User: What chemical problem does this site on transcription elongation factor GreA, from a Bacillota bacterium, pose for an antibody Fv?

Target: MAEQEVFLTMAGLRKLQEDLVYLKTVRRKEAASSMRDALFTGGSWENPDYEMCKMELASIERQIQTLENLLGNAKVIDGQEISTDQVRVGHMVRIHDMETGEEMEFMIVGSVEADPAASKISHRSPVAQALLGRKVGDLVQVDVPAGQFVYKITAICNKTL

Starting design: VH: EVQLLESGGGLVQPGGSLRLSCAASGLTIDRYMMTWVRQAPGKGLEWVSGIYPLVGLVYYADSVKGRFTISRDNSKNTLYLQMNSLRAEDTAVYYCAKNSRRGYSFDYWGQGTLVTVSS VL: DIQMTQSPSSLSASVGDRVTITCRSSQGISNRLAWYQQKPEKAPQSLIYAASNLQSGVPSRFSGSGSGTDFTLTISNLQPEDFATYYCQQGYTFPRTFGGGTKVEIK

Predicted complex (target, then binder):
């Protein structure tokens, strides 16, 4: 994966830090203990219970490494006001679909926190990529295999609209 | 010719799960907002959930939020509704519907699939 | 949520009559109102969109009017095939909401 900044809200950062602590202090400790207990059931290098514990521990270690890398590249997007002269990651954006007349409001966030049901759209999505850097009043065209979409940006805000 | 065909309904016990499908032909589902609407026996129409094209925002009625998940598979041109933790009041005919291009109404409807939740 | 109040809940009329169904929203919805016809055991079908525009294929005896909060569906020269339940629906905000329905019975 290309080393890109990982955009997180402060709440998202805190949650991932808590998840990392839980993996290190609870899950890893339990897996290591289970692996040691499995060694007392017979030959350690061919013991099926030992091999299952070893695989679980390896999985936990991979999860820890993933979270550490993610946190090491984290950039907080809601720690201070962001200029609303153009669309940036962390903004709430209102757009008007020029074909249907529907209006939509969503926050542009890092991919880790994307949640369409909570109106949070990944900064890497085609629509977000087309919106970033644009200003209120701009017409934005997005061409995808499904067809052409045209939006007008009607508001940019730092908080939920 | 636009056609929407729902499937996956049936009888399920409270607390159970079902996944409804809506196979579309004559339209590309990622081009339009797609919607689930339900109707309990002898009752009126109730909007359940919708998914926007491209942007992918999803919306749910409060009565189903946290239990139902709308999704689509563009390669199969199919809309889905995953229904979990089903309750008796979820008993209804479920319709798949397409929003019109000029925004506010449902111009094509499927024939519906019946979901019955009873012990 | 925007509440949609339809009246009457049912009516009986003779072939040839003019019937009127009303729909009131709990707040302004501009012209973002649709009417649907549903016959027994069938899916709803779009009748009118944007308060007053007839869907393709809908007979001209159907008409819609209104804006803001008060909307009316009128059926002139009622026909036997117009026996159905009619629903209004607002498209102004989410969740989309429907009126309670009006059952039209032919005498």
């Amino acid at each position: 994966m290309a080393e890109q900044e990982v955009f997180l809200t402060m709440a998202g950062l805190r949650k991932l830090q808590e998840d990392l602590v839980y993996l290190k202090t609870v899950r890893r400790k339990e897996a290591a203990s289970s692996m040691r207990d499995a060694l007392f059931t017979g030959g350690s290098w061919e013991n099926p219970d030992y091999e299952m514990c070893k695989m679980e521990l390896a999985s936990i270690e991979r999860q820890i490494q993933t979270l550490e890398n993610l946190l090491g590249n984290a950039k907080v997007i809601d720690g201070q006001e962001i200029s609303t002269d153009q669309v940036r990651v962390g903004h709430m954006v209102r757009i008007h679909d020029m074909e249907t007349g529907e209006e939509m409001e969503f926050m542009i966030v890092g991919s880790v926190e994307a949640d369409p049901a909570a109106s949070k759209i990944s900064h890497r999505s085609p629509v977000a990529q087309a919106l970033l850097g644009r200003k209120v009043g701009d017409l934005v065209q997005v061409d995808v295999p499904a067809g052409q979409f045209v939006y007008k940006i009607t508001a940019i805000c730092n908080k939920t609209l | 010719e636009v056609q929407l065909l729902e499937s996956g309904g049936g009888l399920v016990q409270p607390g159970g799960s079902l996944r409804l499908s809506c196979a579309a032909s004559g339209l590309t589902i990622d081009r339009y907002m797609m919607t689930w609407v339900r109707q309990a026996p002898g009752k009126g129409l109730e909007w359940v959930s919708g998914i926007y094209p491209l942007v992918g925002l999803v919306y749910y009625a409060d009565s189903v939020k946290g239990r139902f998940t709308i999704s689509r598979d563009n390669s199969k041109n199919t809309l889905y509704l995953q229904m979990n933790s089903l309750r008796a009041e979820d008993t209804a005919v479920y319709y798949c519907a397409k929003n019109s291009r000029r925004g506010y109404s449902f111009d094509y409807w499927g024939q519906g699939t019946l979901v019955t939740v009873s012990s | 949520d925007i509440q949609m109040t339809q009246s009457p809940s049912s009516l009986s009329a003779s072939v040839g009559d003019r019937v009127t169904i009303t729909c009131r929203s709990s707040q302004g919805i501009s012209n973002r109102l649709a009417w649907y016809q549903q016959k027994p055991e069938k899916a709803p079908q779009s009748l009118i969109y944007a308060a007053s525009n007839l869907q393709s294929g809908v007979p001209s005896r159907f008409s819609g009017s209104g804006s803001g909060t008060d909307f009316t569906l009128t059926i002139s020269n009622l026909q036997p095939e117009d026996f159905a339940t009619y629903y209004c629906q607002q498209g102004y905000t989410f969740p989309r909401t429907f009126g309670g329905g009006t059952k039209v019975e032919i005498k």

Model: A binder must cover a hydrophobic patch, including Met104, Phe106, Val127 and Phe149, while accommodating acidic Glu99 and Glu102 nearby. All structures and outcomes here are computed, with no measured affinity behind them. Numbering is sequential along each chain; H: and L: mark the antibody's heavy and light chains, and unprefixed residues are the target's.

User: What does H:L54F + H:G56M do?

Model: It is predicted to be severely damaging. In CDR-H2, H:Leu54 nestles among Val127, Val142, Val144, Phe149 and Tyr151, while H:Gly56 grazes Pro116. The mutant cannot be placed reliably, so crowding by either larger side chain is only a guess.

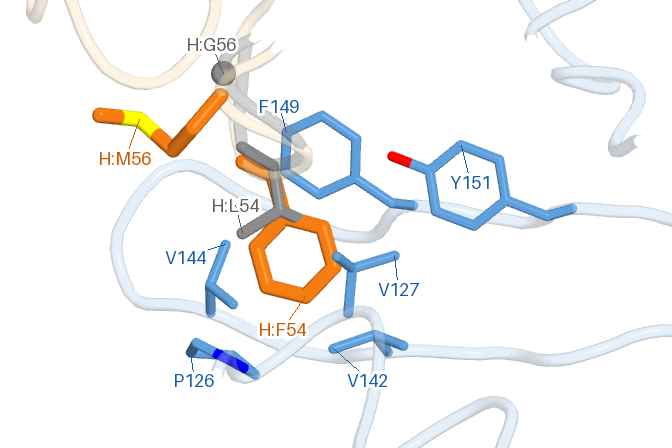
H:L54F + H:G56M near Val127, Val142 and Phe149, with old side chains gray, new ones orange and target residues blue. Throughout, dashed lines are the polar contacts of just the one model drawn; the description keeps to bonds found in a majority of the models.

User: And H:R31K + H:G103R?

Model: This too is predicted to be very damaging, with no dependable pose. In CDR-H1, H:Arg31 pairs with Glu99, hydrogen-bonds to the Gln148 backbone and leans on Phe149. Lysine keeps the charge but lacks the flat guanidinium group, while replacing H:Gly103 in CDR-H3 adds bulk beside Thr100 and Glu102. Either could be responsible.

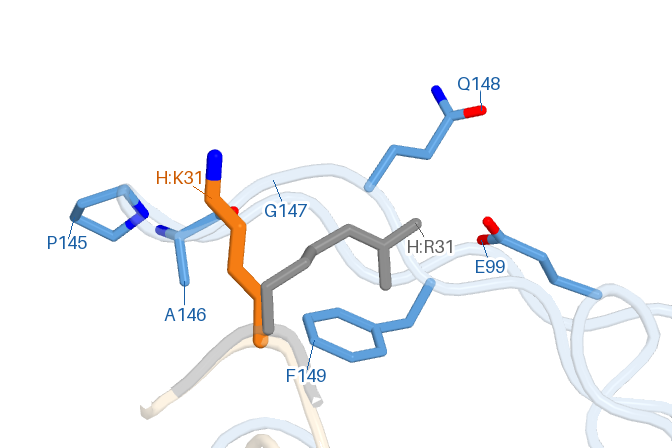
H:R31K laid onto the incumbent's pose, near Glu99, Gln148 and Phe149.

User: What about H:L54A + H:L57W?

Model: The pair is predicted to be highly damaging, and its placement is uncertain. Alanine may leave the H:Leu54 pocket underfilled, and tryptophan may not fit where H:Leu57 lies against Met104, Phe106, Pro116, Ser119 and Ile121.

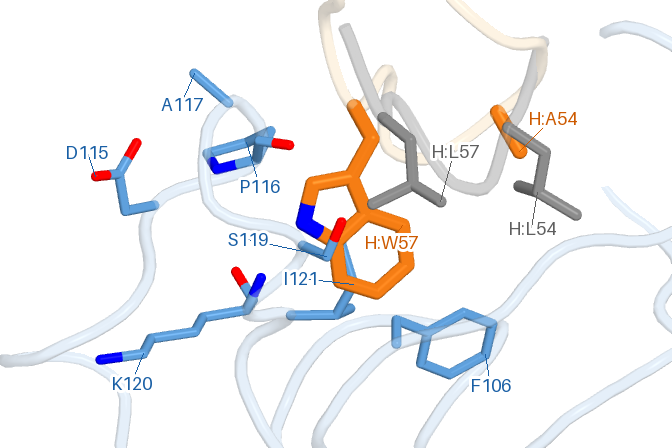
H:L57W + H:L54A laid onto the incumbent's pose, near Phe106, Pro116 and Ile121.

User: How does H:V55F + H:Y104R fare?

Model: It is predicted to be badly damaging, leaving no trustworthy complex. H:Val55 sits among Met104, Phe106, Ile121 and Val127, possibly too snugly for a ring. H:Tyr104 only brushes Thr100, Gly101 and Glu102, but its replacement may contribute.

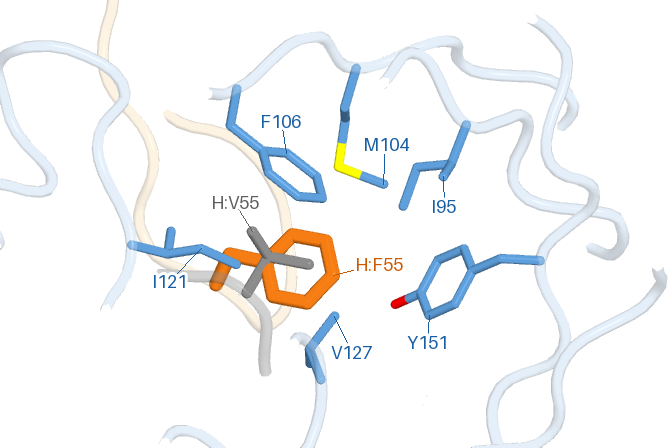
H:V55F near Met104, Phe106, Ile121 and Val127.

User: H:Y52W + H:G103P?

Model: These mutations are predicted to be tolerated, with no clear change, so the incumbent stays. H:Trp52 still rests on Glu102 and Met104 but loses tyrosine's hydrogen bond to Glu102. H:Pro103 and H:Tyr104 now press against that glutamate, the latter with a hydrogen bond. This may offset losing the salt bridge from L:Arg96 to Glu102 and the contact of H:Leu57 with Met104.

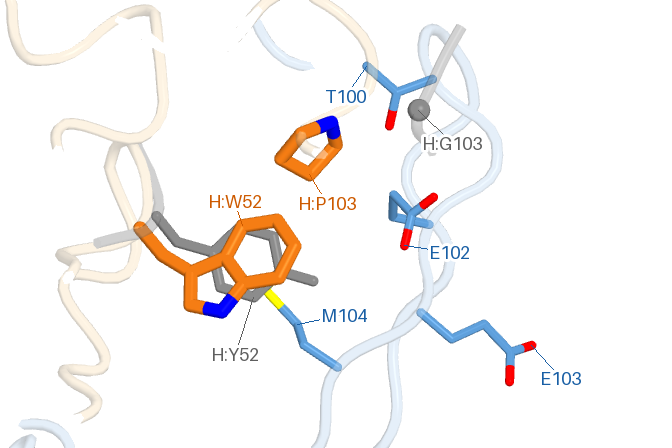
H:Y52W + H:G103P near Glu102 and Met104.

User: What happens with H:L54M + H:V55L?

Model: The change is predicted to be strongly damaging, and no convincing pose emerges. Both positions stay hydrophobic, which suggests that shape matters: methionine lacks leucine's branch, and leucine reaches farther than valine.

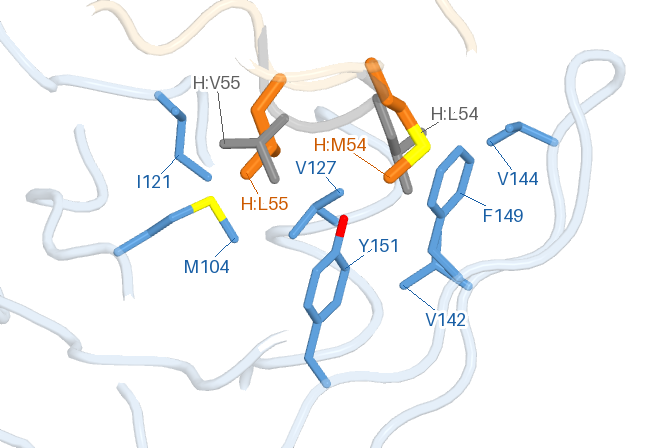
H:L54M + H:V55L near Met104, Val127 and Phe149.

User: And H:R31Y + H:V58L?

Model: This mutant is predicted to be advantageous and becomes the incumbent. H:Tyr31 trades arginine's bonds to Glu99 and Gln148 for packing along Val144, Pro145, Ala146 and Phe149. H:Leu58 meets Pro116 and Ala117, as valine did. Meanwhile, H:Tyr52 switches its hydrogen bonding from Glu102 to Asp97 and Thr100, H:Val55 takes over Tyr151 from H:Leu54, and H:Thr28 leaves Ala146. Better nonpolar coverage may explain the gain.

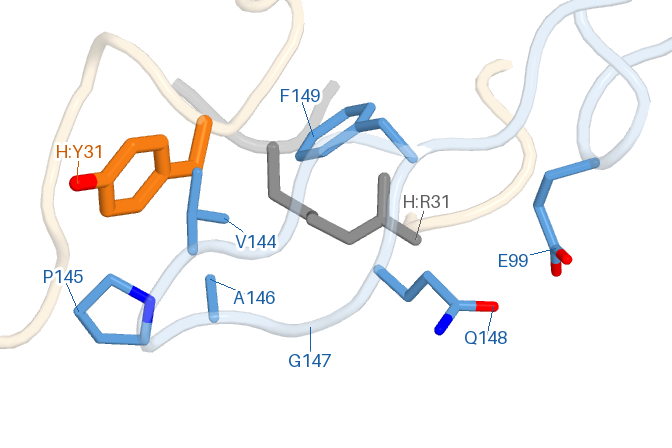
H:R31Y near Glu99, Val144, Ala146 and Phe149.

User: What does H:Y31R + H:Y52Q do from there?

Model: It is predicted to be advantageous, giving a new incumbent that retains H:Leu58. H:Arg31 regains its bonds to Glu99 and Gln148 while touching Ala146 and Phe149. H:Gln52 gives up tyrosine's hydrogen bonds and contacts only Met104. H:Leu58 gains a backbone-to-backbone hydrogen bond with Pro116, H:Leu54 reclaims Tyr151, and H:Tyr104 settles on Gly101. The slimmer glutamine may let CDR-H2 seat better, though its share cannot be separated from arginine's.

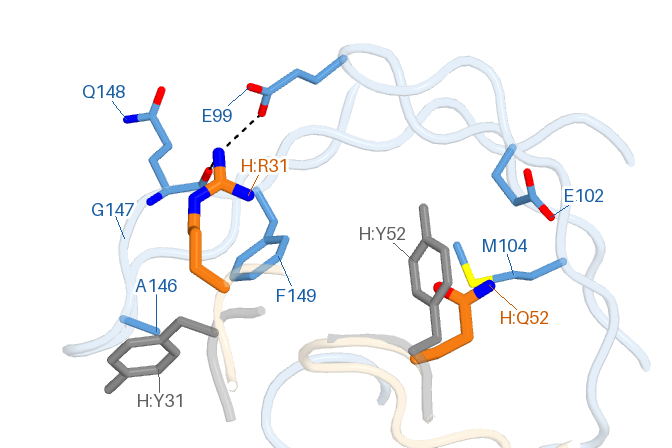
H:Y31R + H:Y52Q near Glu99, Met104, Gln148 and Phe149.

User: How about H:L58T + H:Y59W?

Model: Together they are predicted to be heavily damaging. H:Thr58 hydrogen-bonds to the Ala117 backbone but loses leucine's packing and its backbone bond to Pro116, plausibly a poor exchange. H:Trp59 skims Glu102 where tyrosine skimmed Met104, and the salt bridge from L:Arg96 disappears.

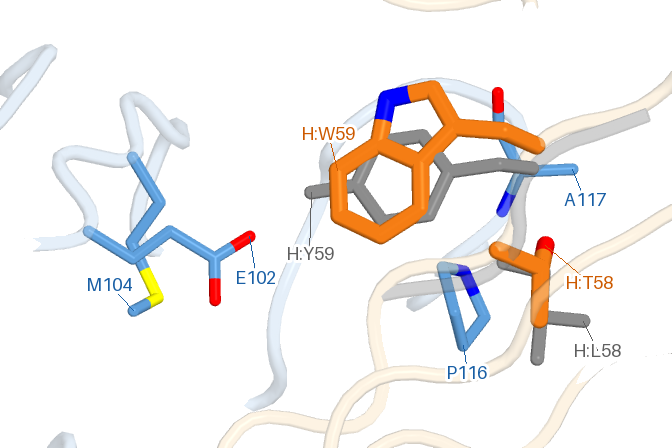
H:L58T + H:Y59W near Glu102, Met104, Pro116 and Ala117.

User: H:V55I + H:L57F?

Model: This combination is predicted to be very damaging and cannot be positioned with confidence. Both original residues touch Met104, Phe106 and Ile121, so enlarging them together may overfill a shared space.

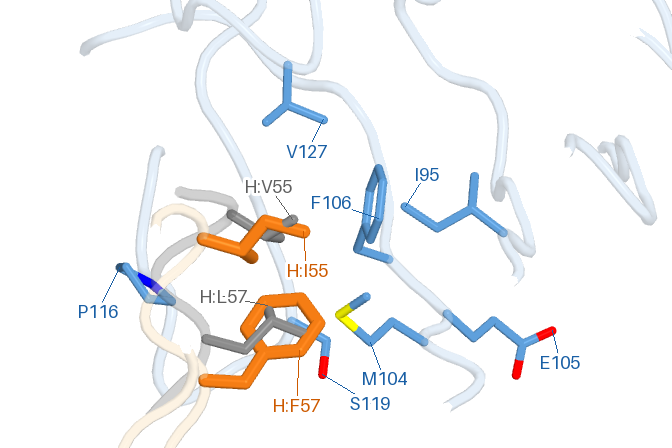
H:V55I + H:L57F near Met104, Phe106 and Val127.

User: And H:V55I + L:R96Y?

Model: It is predicted to be damaging. H:Ile55 reaches Tyr151 but loses Phe106. In CDR-L3, L:Tyr96 hardly meets Glu102, arginine's former salt-bridge partner, although H:Gln52 now hydrogen-bonds to it. Since that bridge vanished without net cost in H:Y52W + H:G103P, altered packing may share the blame.

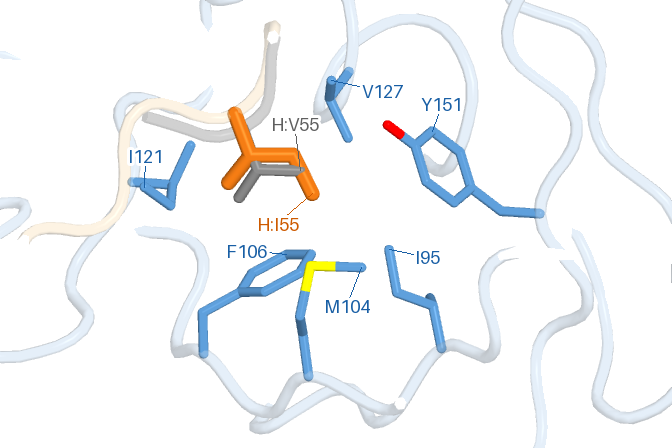
H:V55I near Phe106, Val127 and Tyr151.

User: What of H:Q52R + H:V55F?

Model: The mutant is predicted to be severely damaging. H:Arg52 keeps Met104 and adds a salt bridge to Glu102, while H:Phe55 adds Ile95 and Tyr151 to valine's partners. However, H:Leu57 shifts off Met104 and Phe106 toward Pro116. The ring may displace its neighbor, at a cost the new contacts do not repay.

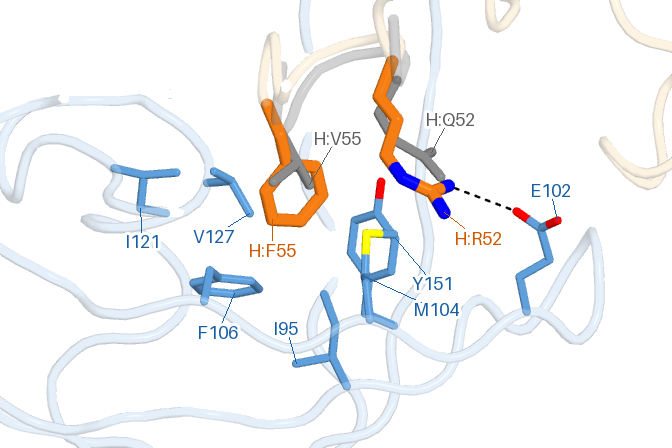
H:Q52R + H:V55F near Ile95, Glu102, Met104 and Phe106.

User: H:L54H + H:V55G?

Model: These are predicted to be strongly damaging, with no credible pose. Histidine brings polarity to the hydrophobic pocket around Val142 and Phe149, and glycine removes the side chain facing Phe106 and Ile121. Either could undermine the loop's hold.

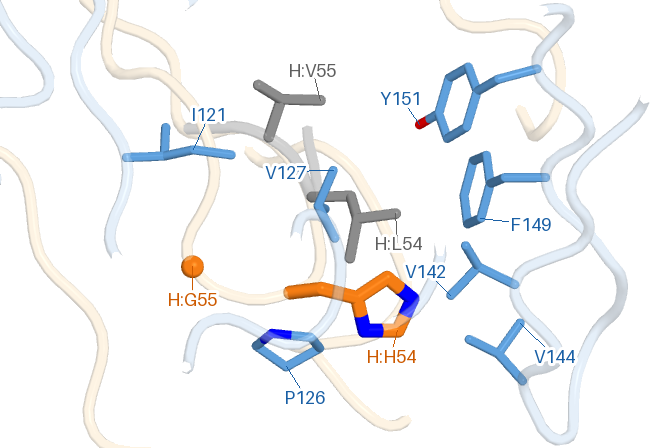
H:L54H + H:V55G near Ile121, Val127, Val142 and Phe149.

User: And H:L57V + H:Y104N?

Model: The pair is predicted to be damaging. The shorter H:Val57 loses Met104 and Ile121 and only grazes Phe106 and its surroundings, and the backbone bond from H:Leu58 to Pro116 goes. H:Asn104 trades Gly101 for a hydrogen bond to Glu102, and H:Arg101 gains Asp97, Thr100 and Phe149. Those CDR-H3 gains apparently cannot make up for a looser CDR-H2.

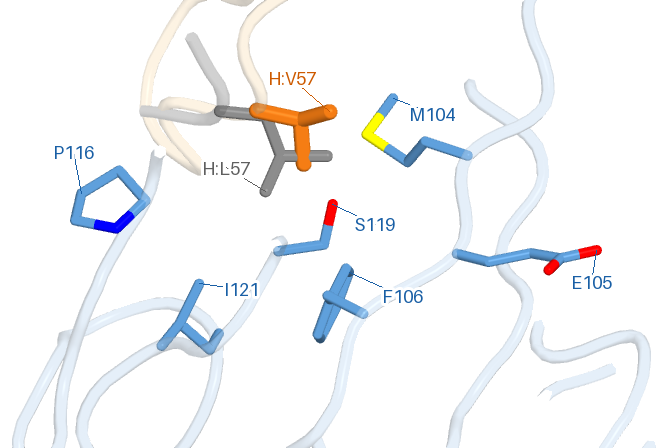
H:L57V near Met104, Phe106 and Ile121.

User: Which design comes out best?

Model: The one carrying H:Y52Q + H:V58L relative to the start. It is predicted to be far better than the starting design, with moderate confidence in its interface.

Final design: VH: EVQLLESGGGLVQPGGSLRLSCAASGLTIDRYMMTWVRQAPGKGLEWVSGIQPLVGLLYYADSVKGRFTISRDNSKNTLYLQMNSLRAEDTAVYYCAKNSRRGYSFDYWGQGTLVTVSS VL: DIQMTQSPSSLSASVGDRVTITCRSSQGISNRLAWYQQKPEKAPQSLIYAASNLQSGVPSRFSGSGSGTDFTLTISNLQPEDFATYYCQQGYTFPRTFGGGTKVEIK

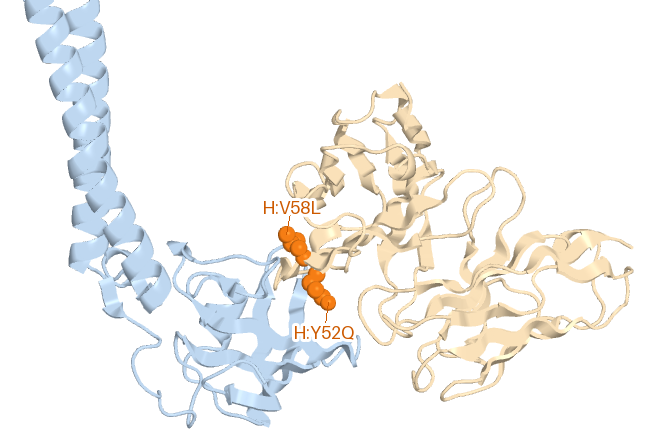
The final complex, with the target pale blue, the binder pale orange and side chains that differ from the start as orange spheres.

User: So what does this target want from a binder?

Model: The predictions favor a closely fitted aliphatic CDR-H2: H:Leu54 between Val127, Val142 and Phe149, H:Val55 and H:Leu57 against Met104, Phe106 and Ile121, and H:Leu58 on Pro116 and Ala117. At the rim, they favor H:Gln52 by Met104, H:Arg31 and H:Arg101 at Glu99, and L:Arg96 at Glu102. The rim seems more adaptable, since H:Tyr31 and H:Trp52 also appear in mutants that hold up.

They argue against enlarging, shrinking or reshaping H:Leu54, H:Val55 and H:Leu57, although the mutations always come in pairs and individual blame remains an inference. Above all, they disfavor gaining polar contacts at the rim at the expense of that hydrophobic fit.